# Antibody substitutions against an ArsR/SmtB family regulator

The target is an ArsR/SmtB family metalloregulator, a transcription factor from Micrococcales. Its site spans an N-terminal helix, an arginine-bearing helix, and neighbouring strands and loops.

Target sequence: MREDLEPAAELFKVLSSASRLRLLRELERERSTVGSLAERTGLSQPLVSQHLRTLRSAGLVAVERIGREAHYSVADTHVTRIVDDAVRHALEG

Starting antibody Fv: VH: QVQLVQSGAEVKKPGSSVKVSCKASGYTSPLGPINWVRQAPGQGLEWIGQIFPWIGRTNYNAKFQGRVTITVDKSTTTAYMELSSLRSEDTAVYFCAGNNQNDNDLLFDYWGQGTTVTVSS VL: DIQMTQSPSSLSASVGDRVTITCKASQDVSDELAWYQQKPGKAPKFLIYYADRLGWGVPDRFSGSGSGTDFTLTISSLQPEDFATYFCQQILYLPATFGQGTKLEIK

Backbone model:
Amino acid sequence: MREDLEPAAELFKVLSSASRLRLLRELERERSTVGSLAERTGLSQPLVSQHLRTLRSAGLVAVERIGREAHYSVADTHVTRIVDDAVRHALEG
Amino acid sequence: QVQLVQSGAEVKKPGSSVKVSCKASGYTSPLGPINWVRQAPGQGLEWIGQIFPWIGRTNYNAKFQGRVTITVDKSTTTAYMELSSLRSEDTAVYFCAGNNQNDNDLLFDYWGQGTTVTVSS
Amino acid sequence: DIQMTQSPSSLSASVGDRVTITCKASQDVSDELAWYQQKPGKAPKFLIYYADRLGWGVPDRFSGSGSGTDFTLTISSLQPEDFATYFCQQILYLPATFGQGTKLEIK
């Protein structure tokens, strides 16, 4: 098959936000509500919701009802590895 | 501008399978999902499932789990929904749908024209 | 699965009337609700997303409201092209689920 780079390029566009990377990293640690993510990241709840919609639309996170609330989690472990590697590399001293 | 063009009407016998195609033209997001929804005569809308083409991940309505397979041929930008073990209650118009925004995977701002599937003996 | 219940299932109205259609979710879906219009023989047409945001090109006589479990679609002054069936859809949880529809007929 001819190598199609368009999906990978679009993936990197989705990942090109520090806020979205932070949200993915927090969700990698544990599934979370919008409120919990906003508290832990310092982002407003509307902005968290907006970023989660972008991540959901790309298939990177999923939502599940637990109790009375919507909980978000990572849906793609390949992407979490890419993000982990990028963050780890950028922070290596 | 996105256009979704579906394959033509099908008449099937109980117990057989149907495979409906949905070809996208115009710009579609390479990450965005394609969804399938059906509508029985005089009835409401029922979500069947979705596929995220770049990762191949599918989600199916449990009602159809085990009978439905959603796939994509990336080279032709065509999605397929195959429903097996057909029953008369599967008679419906089948739609593909999606959105081109990074907004929500279950929001449907463009739809195919619909494919009528009739299951009768 | 989250049940979406619309009221009424049908109604008759005249051009110029104000019409209200309600949608109730069996569980809290936040503002994650869409409305669609469908005319006979056609695919649904997108109207409203996230409970109260108009889709591109949708006339502003349409409005949506609500959050949680109770949602409303309002048409402030009916036009002839508005006679159709209207569906709500929750868009938060899988499987996506739709209301049974509200058929709006000319009186």

Binder residues carry H: (heavy) or L: (light) and are numbered sequentially along each chain; target residues have no prefix. Every structure and outcome comes from prediction, and nothing is measured in a laboratory. Each round tests a substitution against the incumbent, the best design so far.

## Round 1: H: asparagine 104 to aspartate

H:Asn104, in CDR-H3, grazes Arg53, Arg56 and Ser57. Aspartate scores far below the incumbent, with no reliable pose. An acid might seem suited to these arginines, and the contacts do not explain the loss.

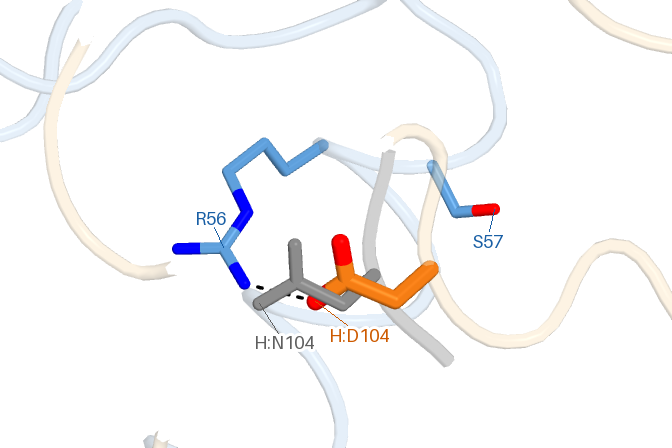
H:Asn104 to aspartate near Arg56 and Ser57, with the old side chain gray, the new orange and target residues blue. Dashes in these pictures mark polar contacts in a single prediction; the discussion ignores those that don't recur across predictions.

## Round 2: H: asparagine 102 to glycine

H:Asn102 lightly touches Glu10, Arg53, Thr54 and Ser57. Computed binding goes down sharply, and the model cannot place the variant confidently. Glycine may loosen a loop that the polar side chain helps organize.

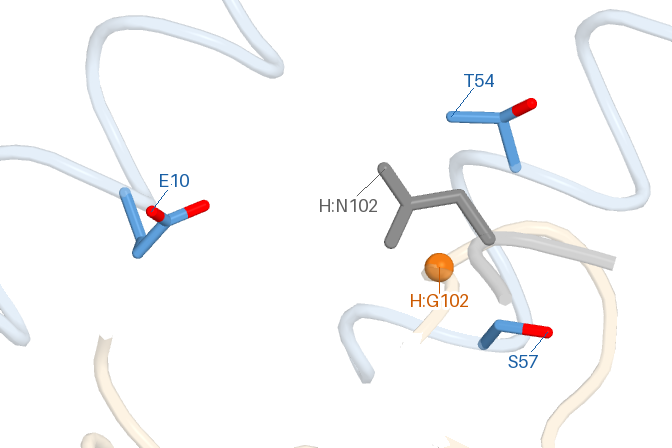
H:Asn102 to glycine, with Glu10, Thr54 and Ser57.

## Round 3: L: glutamate 32 to valine

L:Glu32, in CDR-L1, forms a salt bridge with Arg56. Valine is predicted to impair binding severely. No dependable pose remains, probably because a short hydrophobic side chain cannot pair with the arginine's charge.

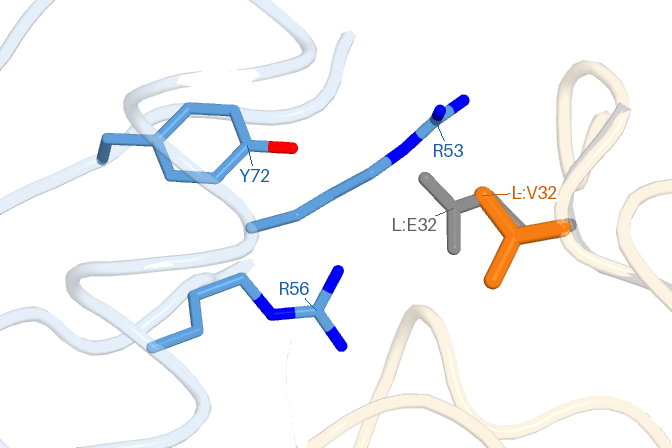
L:Glu32 to valine, laid onto the earlier pose, with Arg53, Arg56 and Tyr72.

## Round 4: H: leucine 31 to valine

H:Leu31, in CDR-H1, packs against Pro7, Glu10 and Ala58. Predicted binding is essentially unchanged, so leucine stays. Valine packs only against Glu10, suggesting that leucine's extra reach is dispensable.

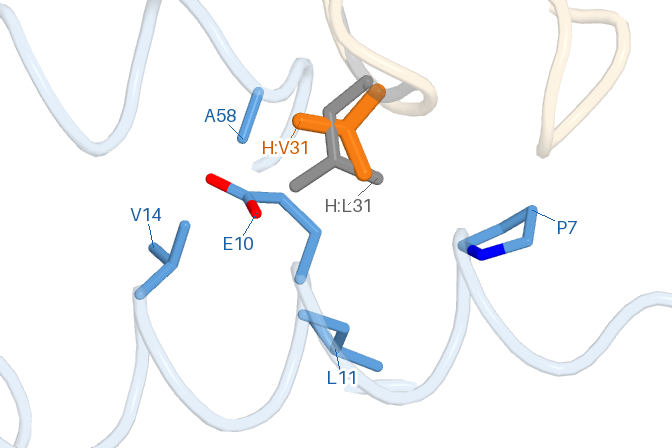
H:Leu31 to valine, with Pro7, Glu10, Leu11, Val14 and Ala58.

## Round 5: H: aspartate 105 to asparagine

H:Asp105, in CDR-H3, also makes a salt bridge with Arg56. The variant scores level with the incumbent and is not kept. Asparagine hydrogen-bonds to the Arg56 backbone, while L:Leu92 loses its backbone hydrogen bond to that residue. The charge appears expendable, perhaps because L:Glu32 already supplies one.

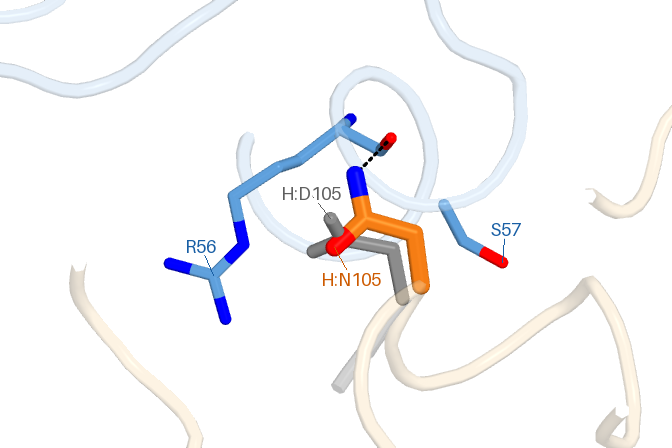
H:Asp105 to asparagine, with Arg56 and Ser57.

## Round 6: H: asparagine 102 to phenylalanine

An aromatic ring replaces the amide that brushes Glu10, Arg53, Thr54 and Ser57. It comes out behind in the prediction. Phenylalanine only skims Ser57, and H:Asp103 gains contacts with Arg53 and Thr54. H:Pro30 and H:Leu31 lose Pro7, and H:Leu31 also loses Glu10, so the ring may shift the binder off the N-terminal helix.

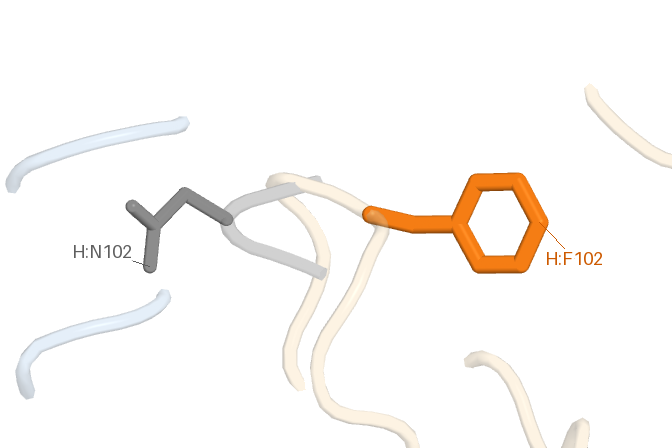
H:Asn102 to phenylalanine, with the old binder laid onto the new pose.

## Round 7: L: leucine 94 to phenylalanine

L:Leu94, in CDR-L3, has no persistent target contact. Predicted binding is greatly reduced, and the pose becomes uncertain. The contacts offer no explanation, though the ring could disturb neighbouring L:Leu92 and L:Tyr93.

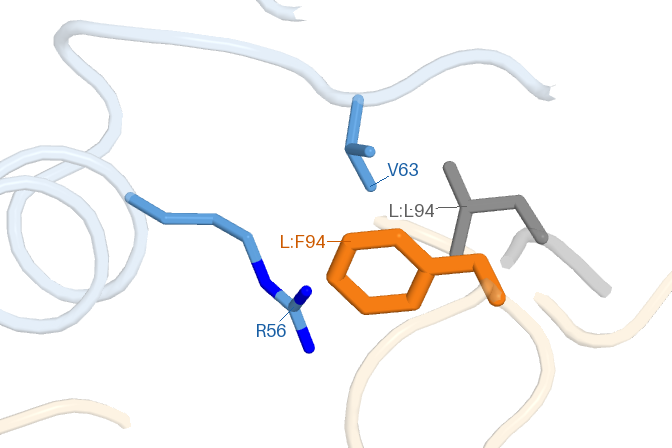
L:Leu94 to phenylalanine, with Arg56 and Val63.

## Round 8: H: serine 29 to lysine

H:Ser29, in CDR-H1, does not steadily touch the target. Computed binding holds about even, and serine stays. Lysine grazes Glu10 without forming a salt bridge. H:Trp54 gains packing on Ala58, perhaps offsetting the loss of Pro7 by H:Pro30 and of Pro7 and Glu10 by H:Leu31.

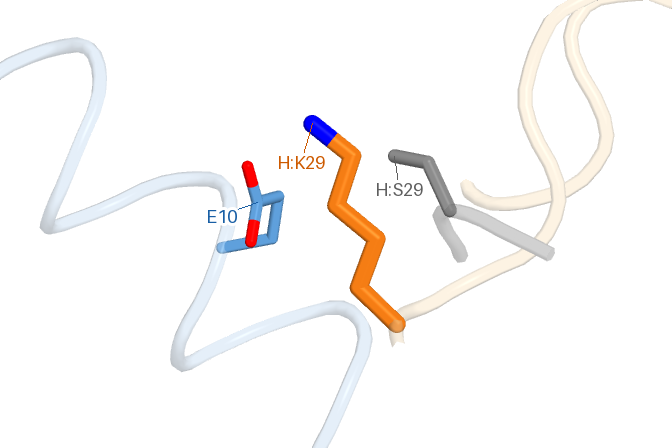
H:Ser29 to lysine near Glu10, with the old binder laid onto the new pose.

## Round 9: H: aspartate 105 to tryptophan

A large ring replaces the acid paired with Arg56. Predicted binding is about the same, and the incumbent stands. Tryptophan packs against Arg56 and Val63, while L:Ile91 and L:Leu92 lose their backbone hydrogen bonds to Arg56. Gains and losses may cancel.

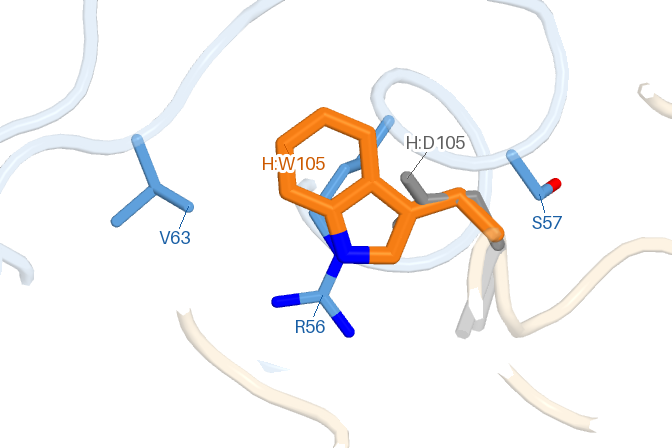
H:Asp105 to tryptophan, with Arg56, Ser57 and Val63.

## Round 10: L: tyrosine 93 to asparagine

L:Tyr93, in CDR-L3, lies against Val63, Glu64, Arg65 and Ala70. Asparagine comes out far behind in the prediction, without a trustworthy pose. A small amide probably cannot cover these strands as the broad ring does.

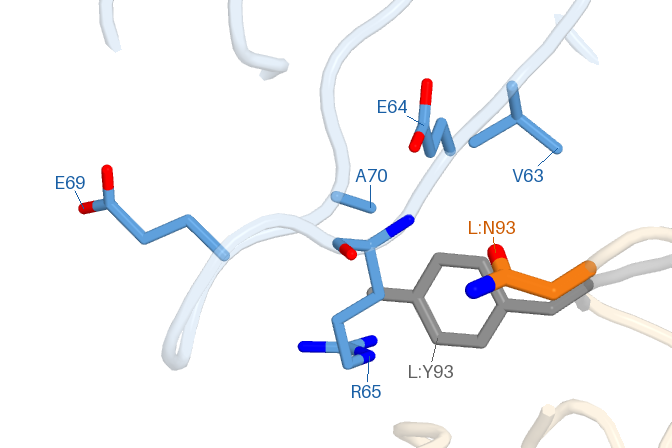
L:Tyr93 to asparagine, with Val63, Glu64, Arg65, Glu69 and Ala70.

## Round 11: H: leucine 106 to proline

H:Leu106, in CDR-H3, makes no lasting contact with the target. Predicted binding is improved, and the variant becomes the incumbent. Proline makes no steady contact either, and Arg56 loses its salt bridge with H:Asp105 and its hydrogen bonds with the L:Ile91 and L:Leu92 backbones. The contacts do not explain the gain; proline may hold the loop in a favorable shape.

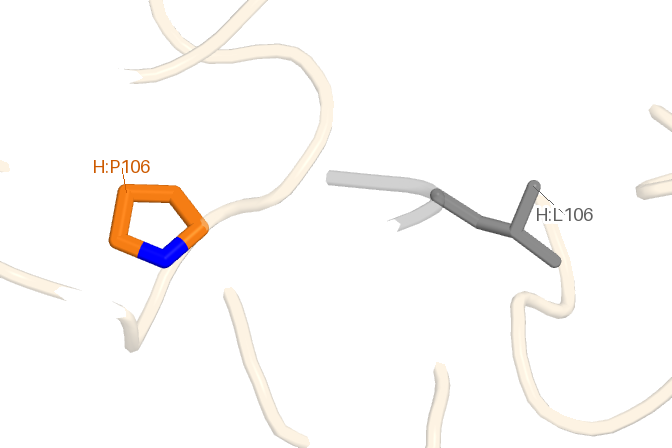
H:Leu106 to proline, with the old binder laid onto the new pose.

## Round 12: H: asparagine 102 to glutamine

In the new incumbent, H:Asn102 has no steady target contact. Glutamine leaves predicted binding practically unchanged and is not adopted. It too stays clear of the target. Set beside glycine and phenylalanine, tested on the earlier design, this suggests that a polar amide suits the loop.

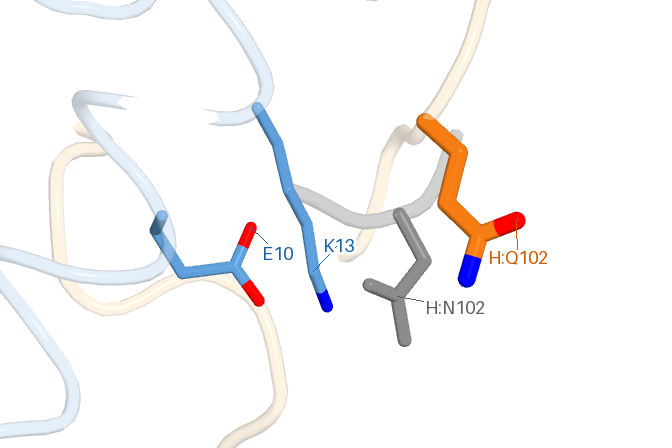
H:Asn102 to glutamine, with Glu10 and Lys13.

## Round 13: H: isoleucine 55 to asparagine

H:Ile55, in CDR-H2, makes only glancing contact with Gly59 and Asp76. Computed binding goes up, and asparagine is carried forward. It hydrogen-bonds to Asp76, which likely prefers an amide donor to a hydrocarbon neighbour.

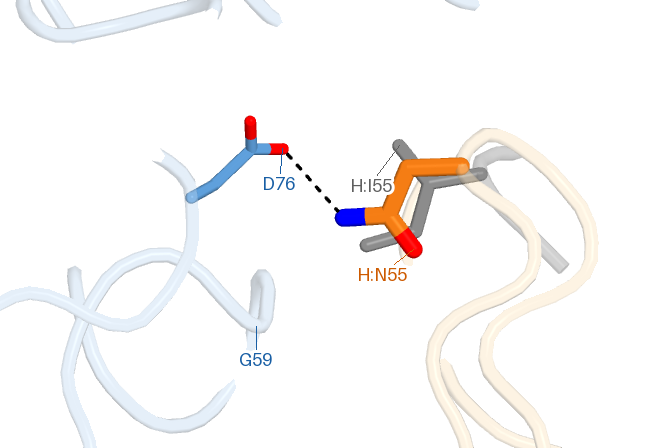
H:Ile55 to asparagine, with Gly59 and Asp76.

## Round 14: H: leucine 31 to tyrosine

H:Leu31 still packs against Pro7, Glu10 and Ala58. Tyrosine scores below the incumbent. It trades Pro7 for Leu11, and H:Trp54 gains Val79. Since the smaller valine is tolerated, the ring may be too bulky to sit well against the helix.

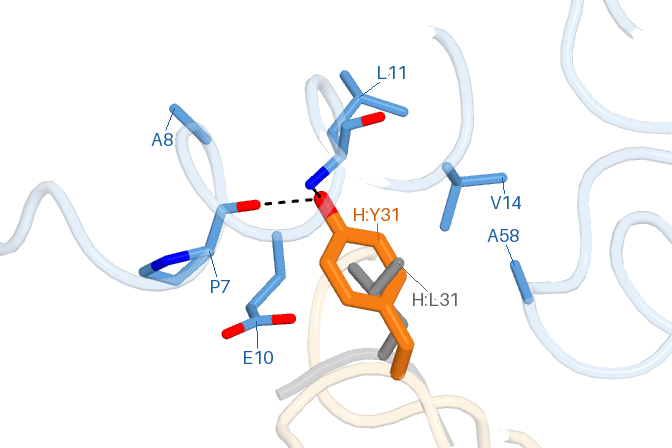
H:Leu31 to tyrosine, with Pro7, Ala8, Glu10, Leu11, Val14 and Ala58.

## Round 15: H: aspartate 105 to glycine

Since round 11, H:Asp105 has lacked a steady target partner. Glycine is predicted to improve binding and joins the incumbent. It adds no contact, so the cause is uncertain. Shedding an unpaired charge, or freeing the backbone beside H:Pro106, may help. The neutral results for asparagine and tryptophan both predate that proline.

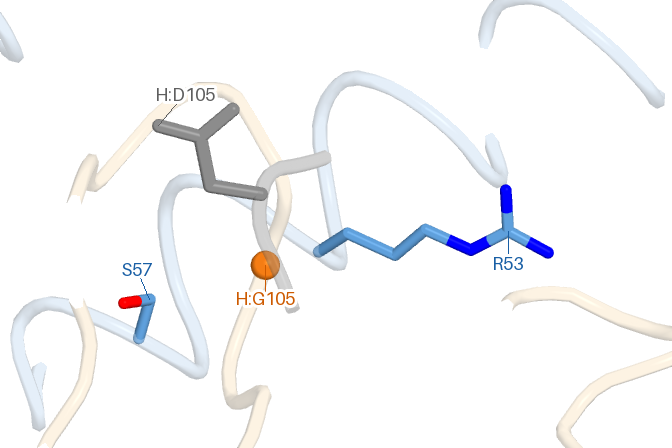
H:Asp105 to glycine near Arg53 and Ser57, with the old binder laid onto the new pose.

## Round 16: H: phenylalanine 52 to leucine

H:Phe52, in CDR-H2, rests on Ala58 and Gly59. Computed binding goes down steeply, and no convincing pose emerges. These small residues probably present a shallow surface that a flat ring covers better than a branched chain.

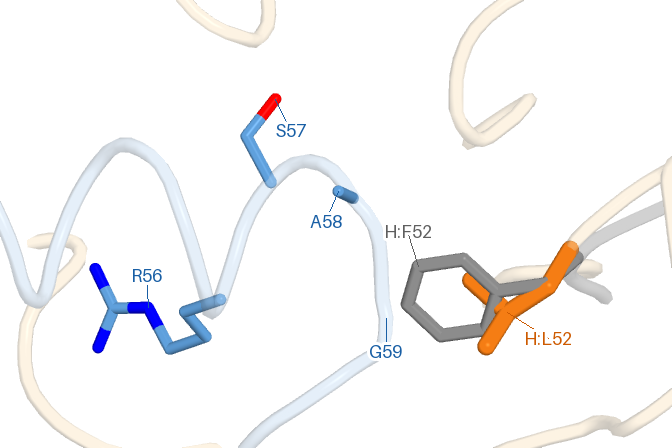
H:Phe52 to leucine, with Arg56, Ser57, Ala58 and Gly59.

## Round 17: H: glycine 32 to aspartate

H:Gly32, in CDR-H1, just brushes Ser57. Predicted binding is reduced. Aspartate also only brushes Ser57, while H:Tyr27 gains hydrogen bonds to Glu6 and Glu10, and H:Leu31 reaches Val14. These additions do not account for the decline, which may reflect a strained loop or an unpaired charge.

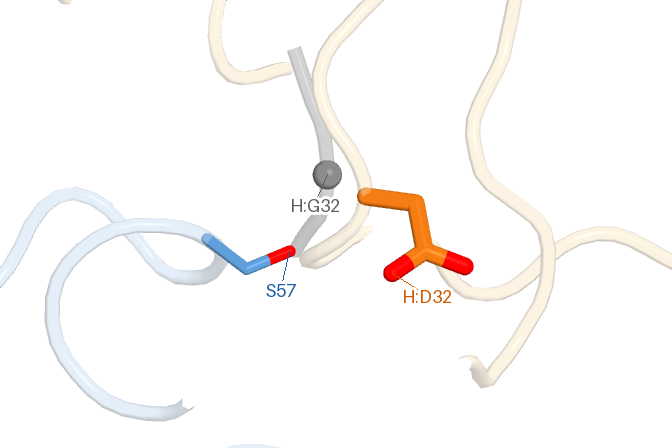
H:Gly32 to aspartate, with Ser57.

## Final design

The best design combines three heavy-chain substitutions: leucine 106 to proline, isoleucine 55 to asparagine and aspartate 105 to glycine. It scores far above the start, and its predicted interface is confident.

Final sequence: VH: QVQLVQSGAEVKKPGSSVKVSCKASGYTSPLGPINWVRQAPGQGLEWIGQIFPWNGRTNYNAKFQGRVTITVDKSTTTAYMELSSLRSEDTAVYFCAGNNQNDNGPLFDYWGQGTTVTVSS VL: DIQMTQSPSSLSASVGDRVTITCKASQDVSDELAWYQQKPGKAPKFLIYYADRLGWGVPDRFSGSGSGTDFTLTISSLQPEDFATYFCQQILYLPATFGQGTKLEIK

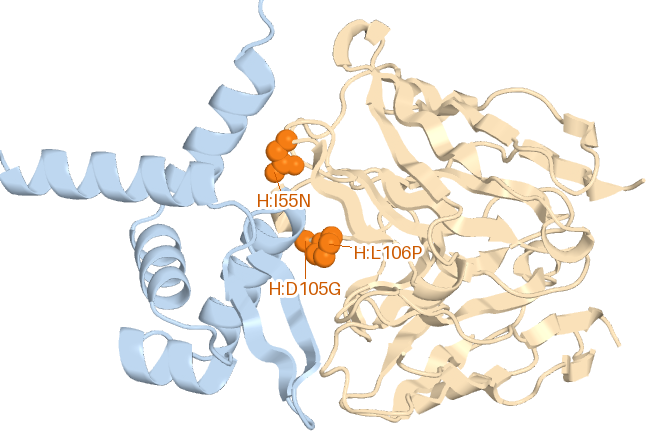
The final complex, with the target pale blue, the binder pale orange and the changed side chains as orange spheres.

## What the target wants

On the light chain, the predictions favor an acid at L:32, which finally pairs with both Arg53 and Arg56, and a broad aromatic at L:93 over Val63, Glu64, Arg65 and Ala70. On the heavy chain, they favor a flat ring at H:52 over Ala58 and Gly59, a modest aliphatic side chain at H:31 against the N-terminal helix, and a hydrogen-bond donor at H:55 for Asp76. H:Trp54 on Pro7, Leu11 and Leu60, L:Asp31 on Arg53 and L:Gln27 on Arg65 also contribute contacts, though no round tests them.

CDR-H3 appears to matter through its shape: the predictions favor H:Gly105 with H:Pro106, and an amide at H:102. They disfavor aspartate at H:32 or H:104, glycine at H:102, and aromatic rings at H:31, H:102 or L:94. Additional contacts alone do not guarantee better predicted binding.